The starting design is an antibody Fv modelled against ribosomal RNA large subunit methyltransferase E from the Parcubacteria group, where it sits across a mostly helical surface and the loops beside it.

The target, possibly a single domain of the protein: MYRKDRKEEYYTKKAKKEGYPARSVYKLKEIDETFGVIKEGDLVLDLGSAPGSWLSYISKKAGKVYGIDENETEIGGDNIVFIRKDINDESVLDMIRGLKFDSVVADLSPKTTGIRFLDSGLSLELSERAFFIAKKVLKEGGDFVCKIFESQESSDFIKSIGPSFKMIKRFRPKAVLRKSKEFYIVAKGFKKSKLTLGDCSESSFCVKVK

The starting design: VH: QVQLQESGPGLVKPSETLSLTCTVSGFSSFVLIIHWVRQAPGKGLEWLGVISNNGYAAYNTPFTSRLTISVDTSKNQFSLKLSSVTAADTAVYYCARGRYYVFDHWGQGTLVTVSS VL: EIVLTQSPDFQSVTPKEKVTITCRASQSVGDNLHWYQQKPDQSPKLLIKHGSTLMSGIPSRFSGSGSGTDFTLTINSLEAEDAATYYCQQLRNTPLTFGQGTKLEIK

This is the structural model for those sequences.
Amino acid sequence: MYRKDRKEEYYTKKAKKEGYPARSVYKLKEIDETFGVIKEGDLVLDLGSAPGSWLSYISKKAGKVYGIDENETEIGGDNIVFIRKDINDESVLDMIRGLKFDSVVADLSPKTTGIRFLDSGLSLELSERAFFIAKKVLKEGGDFVCKIFESQESSDFIKSIGPSFKMIKRFRPKAVLRKSKEFYIVAKGFKKSKLTLGDCSESSFCVKVK
Amino acid sequence: QVQLQESGPGLVKPSETLSLTCTVSGFSSFVLIIHWVRQAPGKGLEWLGVISNNGYAAYNTPFTSRLTISVDTSKNQFSLKLSSVTAADTAVYYCARGRYYVFDHWGQGTLVTVSS
Amino acid sequence: EIVLTQSPDFQSVTPKEKVTITCRASQSVGDNLHWYQQKPDQSPKLLIKHGSTLMSGIPSRFSGSGSGTDFTLTINSLEAEDAATYYCQQLRNTPLTFGQGTKLEIK
């Protein structure tokens, strides 16, 4: 058995033993232990929440969690609200309009086509959508956690969102597979004022200037 | 809103290279995924390939030896070159923006006729 | 390669009737099956994504159902402007493929 197979097997078995649907929970747990992004009493938005490992973790610490995913979950609880929708659906913002979140976390995984550059590009499109949603719903001072696949384009994206936060860090949890180019950004301290680039993303008169 | 427009010669001689440009505007993403699709007169849609704005491309199997898709990122222009054309390559050529596995915006299409 | 087979190839229909178009995949595509409408001399227009999700601005008389290998596009009360060719499409695996098309005409 190769080392990557042993590491993958370990976290999968641990998730099953601890009652989580998938091993991805240990990515969030490590992020939270390092950066303190999920606090008692928080209102948290979990984008890409199925099958529900992140929902389960968040619901045990936060006051309330909203999960959005096109796939279903069996995870439920008194403080869990699950919305079965594609995050790209325009109605998603209407369904959470008026809510103000302490944290927005996004572990979005596009369905794999098997072509690496296409899957990476589609992943970045999801990350951009996650930030667009976060800008609309984060409290002043709120935190944003998002999966990123390493590329020049994702580096440009991270630079573009940096001014919206007091601090932004790149972080690669130990639970991430060795050959994966995925990492997370942890952006803390959201500043609600004057974010013009994202406001133009849906306007026919906006031209991306770079 | 995203706009795509194909341009290029409408007539190409057999054995020569068909060359088209797709100009893309009105988007604000750091990633842009463009597909090329063609439609022979009276026939269905045929996928040719895909490119991202970082220059990586993938091609439908029948076209791997004749087709090159490229990008000039400074102009948001995507190019298609199909070499050694025959009458079977006569079609309307479309560029379309791929987003989340679907084509949400299409160019108007440009007819290319291969004839001597 | 995943082959998408539509049925029927052609149908002449009376306004207000219900129309059903099918798309069968040669192997499972999960929910990666999408429907486009193409009117004469126009570019295709996305109607339905992921089997059943109706795109914004598309009339509610259109609906989609199915998963895996068998998918259906339904027009519940056909309007004159629905005369077009309809295509299914998948990108579960490359190459991306389309169905051969279904042409609807109004009697």
């Amino acid at each position: 058995m190769y080392r990557k197979d042993r590491k993958e097997e370990y976290y999968t078995k641990k998730a099953k033993k601890e009652g989580y649907p998938a091993r991805s929970v240990y990515k969030l747990k490590e992020i939270d232990e390092t950066f303190g992004v999920i606090k008692e009493g928080d209102l948290v938005l979990d984008l890409g929440s199925a099958p529900g490992s992140w929902l389960s973790y968040i619901s045990k610490k936060a006051g309330k969690v909203y999960g959005i995913d096109e796939n279903e979950t069996e995870i439920g609880g008194d403080n869990i609200v699950f919305i079965r929708k594609d995050i790209n659906d325009e109605s998603v913002l209407d369904m959470i309009r008026g809510l103000k979140f302490d944290s927005v976390v996004a572990d979005l995984s596009p369905k794999t086509t098997g072509i690496r550059f296409l899957d990476s590009g589609l992943s970045l499109e999801l990350s951009e959508r996650a930030f667009f949603i976060a800008k609309k719903v984060l409290k002043e001072g709120g935190d944003f956690v998002c999966k990123i696949f390493e590329s020049q384009e994702s580096s440009d994206f991270i630079k573009s969102i940096g001014p919206s936060f007091k601090m932004i860090k790149r972080f690669r949890p130990k639970a991430v597979l060795r050959k994966s180019k995925e990492f997370y950004i942890v952006a803390k301290g959201f500043k609600k004022s004057k974010l013009t680039l994202g406001d133009c993303s849906e306007s026919s008169f906006c031209v991306k200037v770079k | 809103q995203v706009q795509l427009q194909e341009s290029g010669p409408g007539l190409v001689k057999p054995s020569e290279t068909l060359s088209l440009t797709c100009t893309v505007s009105g988007f604000s993403s750091f990633v842009l995924i463009i597909h090329w699709v063609r439609q022979a007169p009276g026939k269905g849609l045929e996928w040719l390939g895909v490119i991202s704005n970082n220059g990586y491309a993938a091609y439908n199997t029948p076209f791997t030896s004749r087709l090159t898709i490229s990008v000039d990122t400074s102009k948001n222009q995507f190019s298609l070159k199909l070499s050694s054309v025959t009458a079977a390559d006569t079609a309307v050529y479309y560029c379309a923006r791929g987003r989340y596995y679907v084509f949400d915006h299409w160019g108007q299409g440009t007819l290319v006729t291969v004839s001597s | 390669e995943i082959v998408l087979t539509q049925s029927p190839d052609f149908q002449s229909v009376t306004p207000k009737e219900k129309v059903t178009i099918t798309c069968r995949a040669s192997q499972s595509v999960g929910d990666n099956l999408h429907w486009y409408q193409q009117k004469p001399d126009q570019s295709p227009k996305l109607l339905i994504k992921h089997g059943s999700t109706l795109m914004s601005g598309i009339p509610s008389r259109f609906s989609g159902s199915g998963s895996g290998t068998d998918f259906t596009l339904t027009i519940n009360s056909l309007e004159a402007e629905d005369a077009a060719t309809y295509y299914c499409q998948q990108l579960r695996n490359t190459p991306l493929t389309f169905g051969q098309g279904t042409k609807l005409e109004i009697k």

Every structure here is a prediction, and every statement about binding is inferred from those structures, with nothing measured. H: and L: mark the binder's heavy and light chains, and residues without a prefix belong to the target. Numbering is sequential along each chain.

The heavy chain makes most of the contact. In CDR-H1, the H:Ser29 side chain and the H:Phe30 backbone hydrogen-bond to Glu128, while the H:Phe30 ring rests against Asp156, Phe157 and Ser160. H:Val31 lies over Gly121, Leu124 and Glu125, and H:Ile33 meets Leu118. In CDR-H2, H:Ser52, H:Tyr56 and H:Ala58 gather around Phe117, and H:Asn54 touches Glu153. In CDR-H3, H:Tyr100 contacts Leu126, and H:Tyr101 reaches Leu122 and the loop around Lys111.

On the light chain, L:Lys49 forms a salt bridge with Asp86, and L:Thr94 leans on Ile115. L:Asp31 pairs with Lys111 but also lies near the like charge of Glu70. Each variant is made from, and compared with, the best design so far, called the template.

H:V50Y is predicted to destabilize the complex severely. The valine, in CDR-H2, only grazes Phe117, and with tyrosine in its place the binder cannot be placed reliably on the target. There are no new contacts to inspect, but a plausible reading is that the ring needs more room than this position offers. Valine stays.

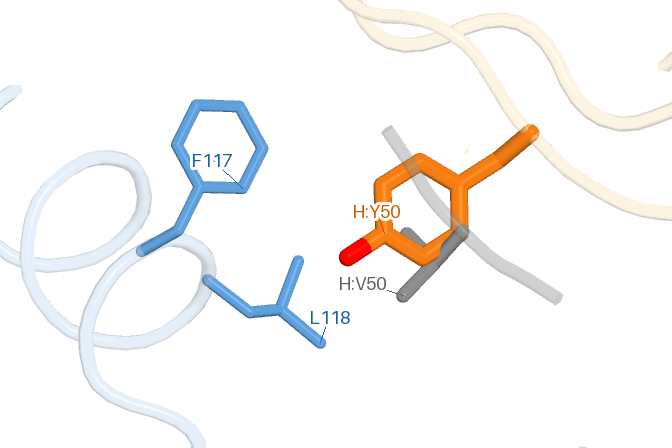
H:V50Y beside target Phe117 and Leu118, with the old side chain in gray, the new one in orange and the target's residues in blue. These views use one predicted model apiece and draw its polar contacts as dashes; the text follows the consensus of the predictions, so the two can differ.

With H:A57L, predicted affinity is lower. This CDR-H2 alanine also makes only glancing contact with Phe117, and the leucine variant has no dependable binding pose. A larger hydrophobic side chain near an aromatic one does not automatically pack better, and here it may disturb the loop. The mutation is dropped.

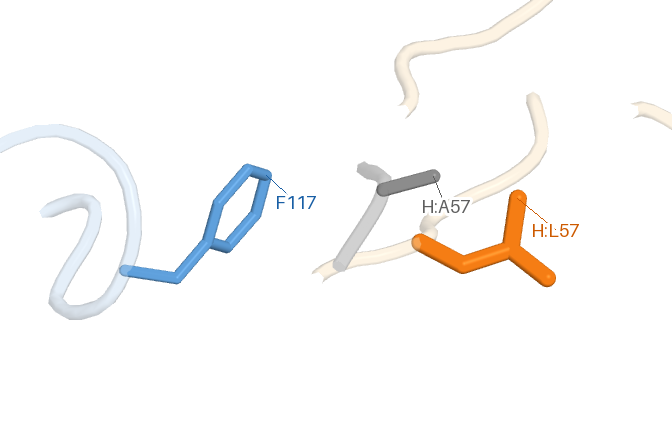
H:A57L shown with target Phe117.

H:I33R is predicted to impair binding. Isoleucine gives CDR-H1 a hydrophobic contact with Leu118, whereas arginine leaves the arrangement of the complex uncertain. Burying a long, charged side chain against leucine probably strips away its water without repaying the cost, and the template keeps isoleucine.

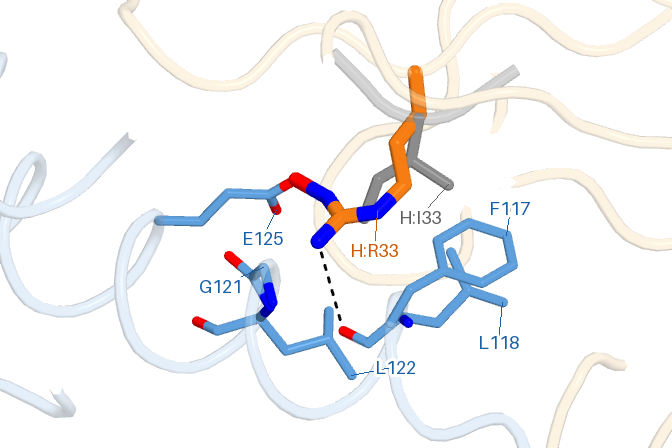
H:I33R among target Phe117, Leu118, Gly121, Leu122 and Glu125.

L:T94V, in CDR-L3, is predicted to be neutral. Threonine and valine have nearly the same branched shape, and both rest against Ile115. In this template, the contact seems to depend on that shape more than on the hydroxyl. A tie does not replace the template, so threonine remains.

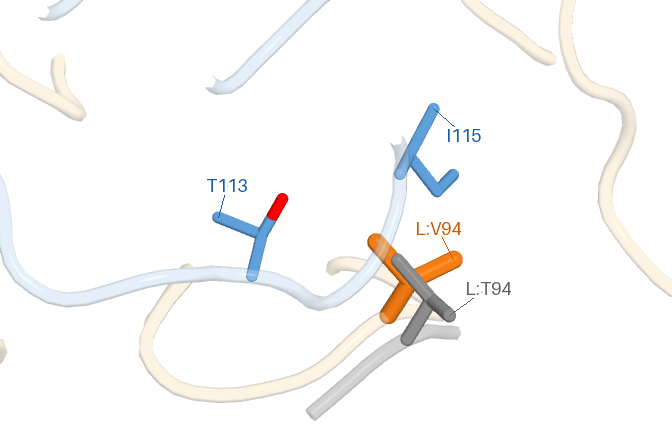
L:T94V next to target Thr113 and Ile115.

H:Y56Q is predicted to improve binding greatly. Both the old tyrosine and the new glutamine lie against Phe117, so the contacts alone do not explain the size of the gain. The slimmer, more flexible glutamine may let CDR-H2 settle around the target's ring more comfortably. This variant becomes the template.

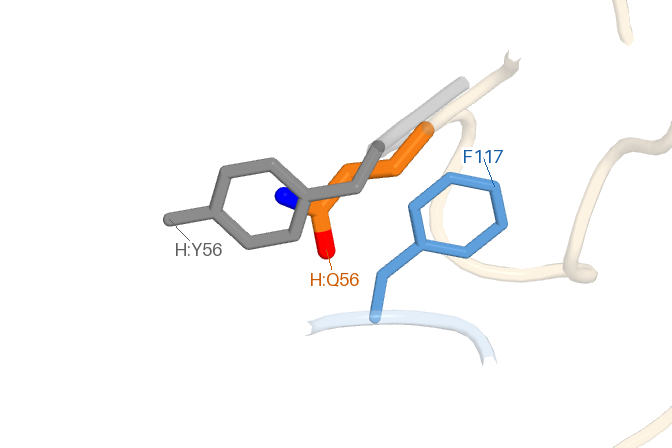
H:Y56Q alongside target Phe117.

The framework mutation L:K49R leaves predicted affinity about the same. Arginine preserves the salt bridge to Asp86, though it gives up the packing that lysine has against that residue, and H:Val31 loses contact with Glu125. Either positive side chain appears adequate opposite the aspartate. Lysine is retained.

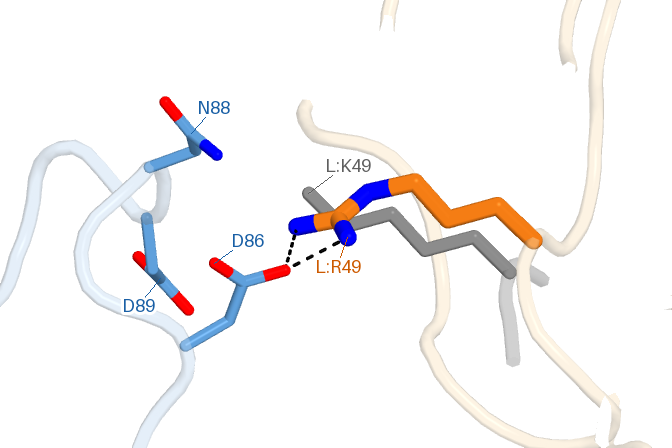
L:K49R with target Asp86, Asn88 and Asp89.

H:F30L is predicted to be deleterious. In the current template, the phenylalanine spans Asp156, Phe157 and Ser160 and also reaches Asp199, Cys200 and Ser203. Leucine holds on to Asp156, Phe157 and the backbone hydrogen bond with Glu128, but loses the rest. The binder shifts, and H:Arg99 trades a hydrogen bond to Asn88 for a salt bridge with Glu125, while H:Val31 and L:Lys49 lose some packing. The broad aromatic ring probably fills a space that leucine cannot, and it stays in the template.

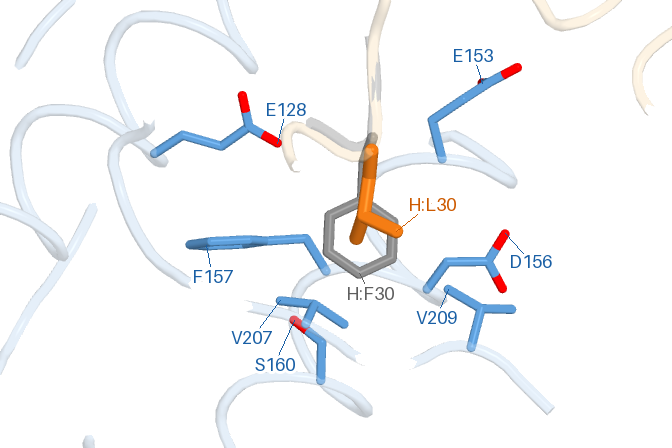
H:F30L amid target residues including Glu128, Asp156, Phe157 and Ser160.

Predicted affinity is lower for H:S29E. Serine hydrogen-bonds to Glu128, while glutamate hardly engages it, as might be expected of two negative side chains. In CDR-H3, H:Arg99 gains contact with Glu125, but both it and H:Tyr100 lose their hydrogen bonds to Asn88. Repulsion is a likely cause of the decline, perhaps together with the added length. Serine is kept.

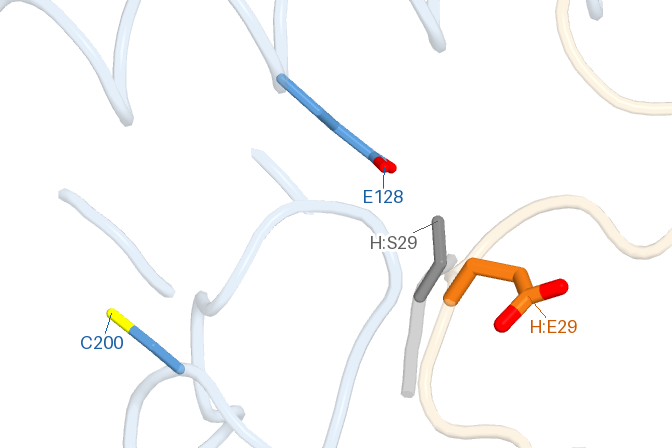
H:S29E near target Glu128 and Cys200.

H:N53M is predicted to be harmless, with no real gain. The CDR-H2 asparagine brushes Phe205, and methionine makes a hydrophobic contact with Val207. Meanwhile, the hydrogen bonds from H:Ser29 to Glu128 and from H:Arg99 to Asn88 disappear, as does the packing of L:Lys49 against Asp86. The gain and the losses may cancel, and the template is unchanged.

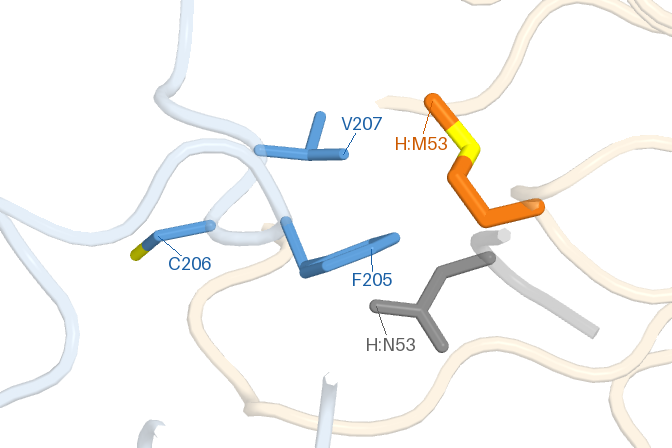
H:N53M beside target Phe205, Cys206 and Val207.

H:Y101D makes little difference to predicted affinity. The tyrosine contacts Pro110, Lys111, Thr113 and Leu122 and hydrogen-bonds to the Lys111 backbone, whereas aspartate scarcely reaches Lys111. Elsewhere, H:Ile33 picks up Gly121, and H:Arg99 gains Glu125 while releasing Asn88. These small adjustments do not clearly explain the tolerance. Tyrosine stays, but the variant shows that a well-connected residue need not be indispensable.

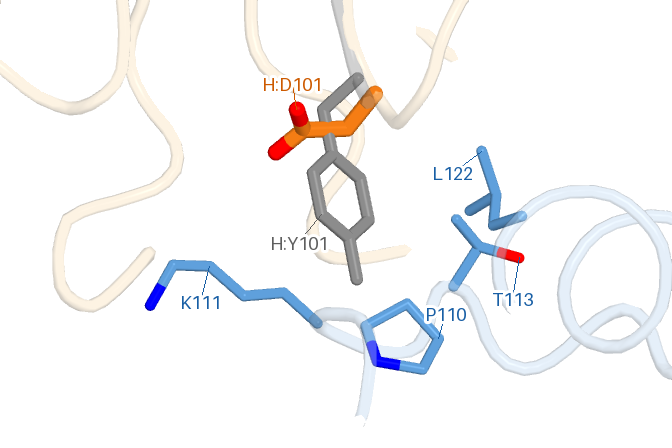
H:Y101D with target Pro110, Lys111, Thr113 and Leu122.

H:L32G is predicted to be very harmful. The leucine has no consistent contact with the target, yet without it no reliable pose emerges. Its role is probably structural, since it lies between H:Val31 and H:Ile33, which both touch the target. Glycine removes side-chain support and frees the backbone, which could cost CDR-H1 its shape. Leucine remains.

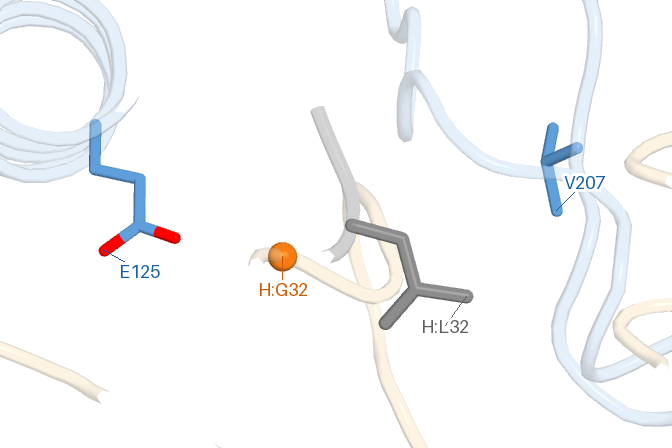
H:L32G shown with target Glu125 and Val207.

H:G98Q is predicted to stabilize the complex. The CDR-H3 glycine is only just within reach of Glu125, while glutamine extends to light contacts with Leu118 and Leu122 as well. H:Val50 now packs against Leu118, although H:Arg99 loses its bond to Asn88 and L:Lys49 its packing against Asp86. Glutamine may fill a gap over the helix, but such faint contacts leave the reason uncertain. The mutation joins H:Y56Q in the template.

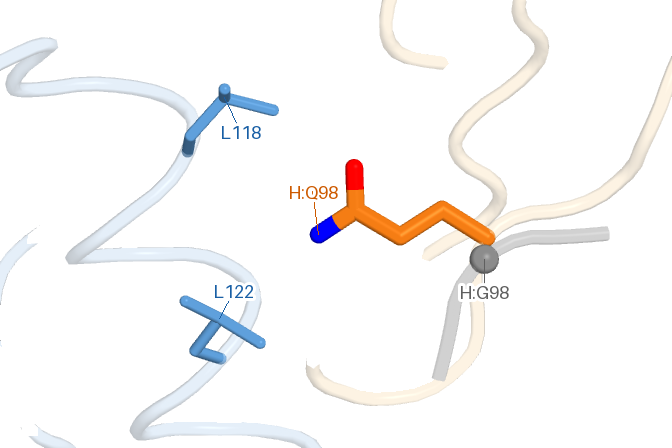
H:G98Q near target Leu118 and Leu122.

With H:S52L, predicted affinity is higher. Serine touches only Phe117, whereas leucine covers both Phe117 and Leu118, a good chemical match for this hydrophobic patch. The binder also repositions, and L:Thr94 gains a backbone-to-backbone hydrogen bond with Thr113. Contacts lapse between H:Phe30 and Ser203, H:Val50 and Leu118, and H:Asn53 and Phe205. Better burial of the patch, perhaps aided by the new bond, appears to outweigh these losses. Leucine is carried forward.

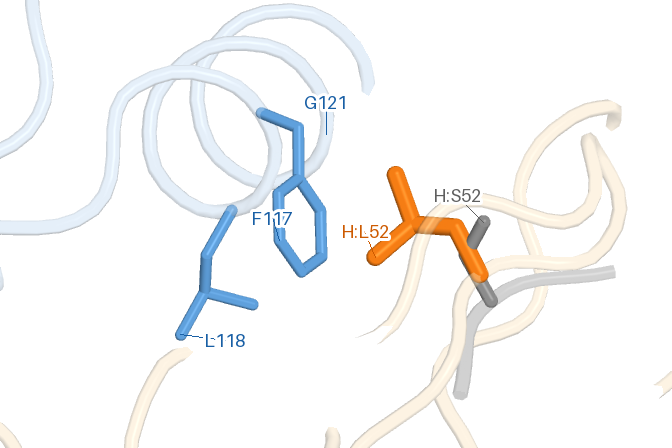
H:S52L beside target Phe117, Leu118 and Gly121.

H:S29D is predicted to impair binding. The serine's hydrogen bond gives way to a negative charge close to Glu128. H:Arg99 forms salt bridges with Glu125 and Glu128, but H:Tyr100 loses its bond to Asn88 and L:Leu91 its contact with Thr113. Since the short aspartate and the longer glutamate both fare poorly here, charge is a likelier explanation than length. The template keeps serine.

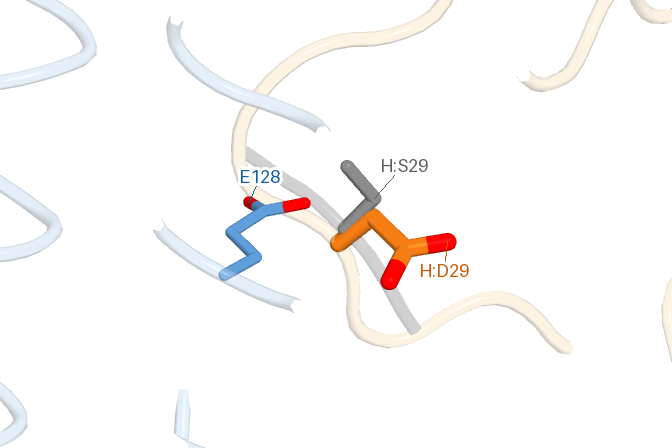
H:S29D next to target Glu128.

The CDR-H1 mutation H:S28R is predicted to be neutral. Serine skims Ser201 and Cys206, and arginine reaches out to lie against Val209. The position seems to be on the rim of the interface, where a long side chain can be accommodated without adding much. The mutation is not taken up.

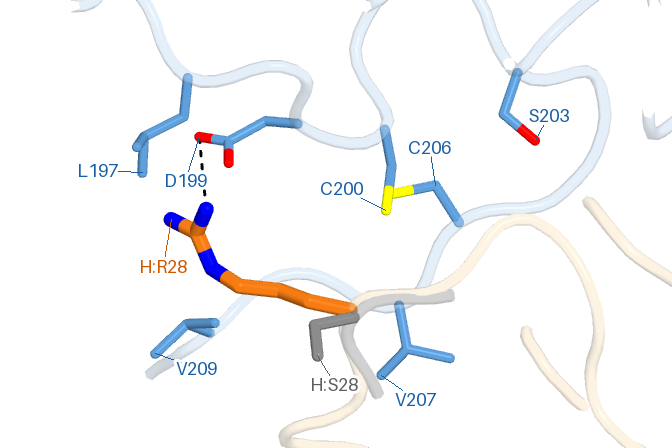
H:S28R among target residues including Asp199, Cys206, Val207 and Val209.

Predicted affinity is essentially unchanged by H:R99K. In this template, the CDR-H3 arginine has only marginal contact with Glu125, and lysine behaves the same way. Arginine's particular hydrogen-bonding geometry therefore seems unnecessary, though the swap does not test whether the positive charge matters. Arginine stays.

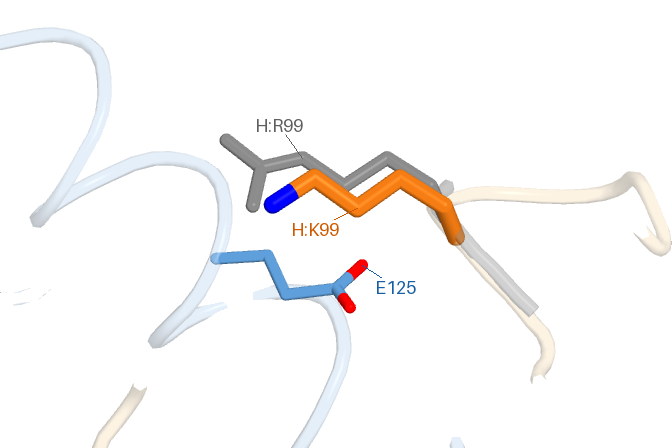
H:R99K alongside target Glu125.

H:A58S is predicted to be harmless. Alanine and serine both sit against Phe117, so this corner of CDR-H2 appears to accept an added hydroxyl on a side chain that is still small. With no advantage to the change, alanine is retained.

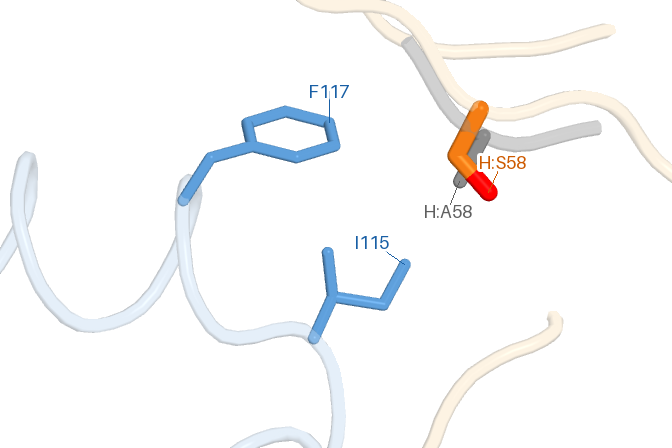
H:A58S with target Ile115 and Phe117.

The best design of the series carries H:Y56Q/G98Q/S52L and an unchanged light chain. Its predicted affinity is much higher than that of the starting design, and its interface is modelled with confidence.

The final design: VH: QVQLQESGPGLVKPSETLSLTCTVSGFSSFVLIIHWVRQAPGKGLEWLGVILNNGQAAYNTPFTSRLTISVDTSKNQFSLKLSSVTAADTAVYYCARQRYYVFDHWGQGTLVTVSS VL: EIVLTQSPDFQSVTPKEKVTITCRASQSVGDNLHWYQQKPDQSPKLLIKHGSTLMSGIPSRFSGSGSGTDFTLTINSLEAEDAATYYCQQLRNTPLTFGQGTKLEIK

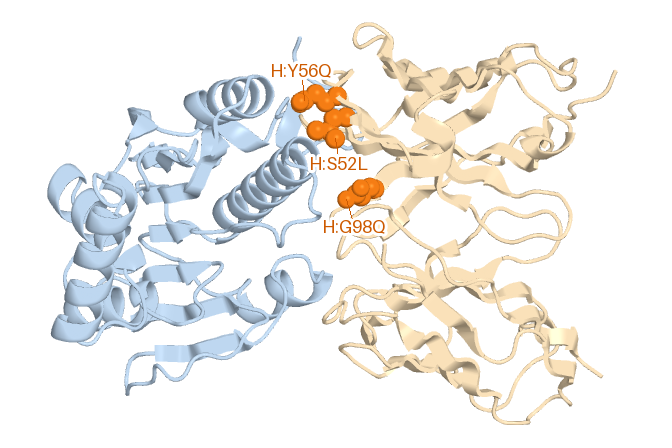
The whole final complex, with the target in pale blue, the binder in pale orange and the side chains that differ from the start as orange spheres.

Against this target, the predictions favor a close fit around the hydrophobic pair Phe117 and Leu118. That means aliphatic side chains at H:Ile33 and H:Leu52, glutamine in preference to tyrosine at H:56, and a small residue such as alanine or serine at H:58. Nearby, glutamine is favored over glycine at H:98. In CDR-H1, they favor an uncharged serine at H:29 facing Glu128, an aromatic ring at H:30 against Asp156, Phe157 and Ser160, and leucine at H:32, probably to support the loop.

H:Val31 and H:Tyr100 cover more of the helical surface, with H:Tyr100 also bonding to Asn88, although neither position is varied here. The light chain holds the loop at Thr113 and Ile115 through L:Leu91 and L:Thr94. The substitutions tried at H:28, H:53, H:99, H:101, L:49 and L:94 leave predicted binding about the same, which suggests some latitude at those sites.

The predictions argue against bulky replacements at H:50 and H:57, arginine at H:33, an acidic side chain at H:29, shrinking H:Phe30 to leucine, and glycine at H:32. Overall, they favor side chains matched in size and polarity to the target's surface, on loops that can keep their shape.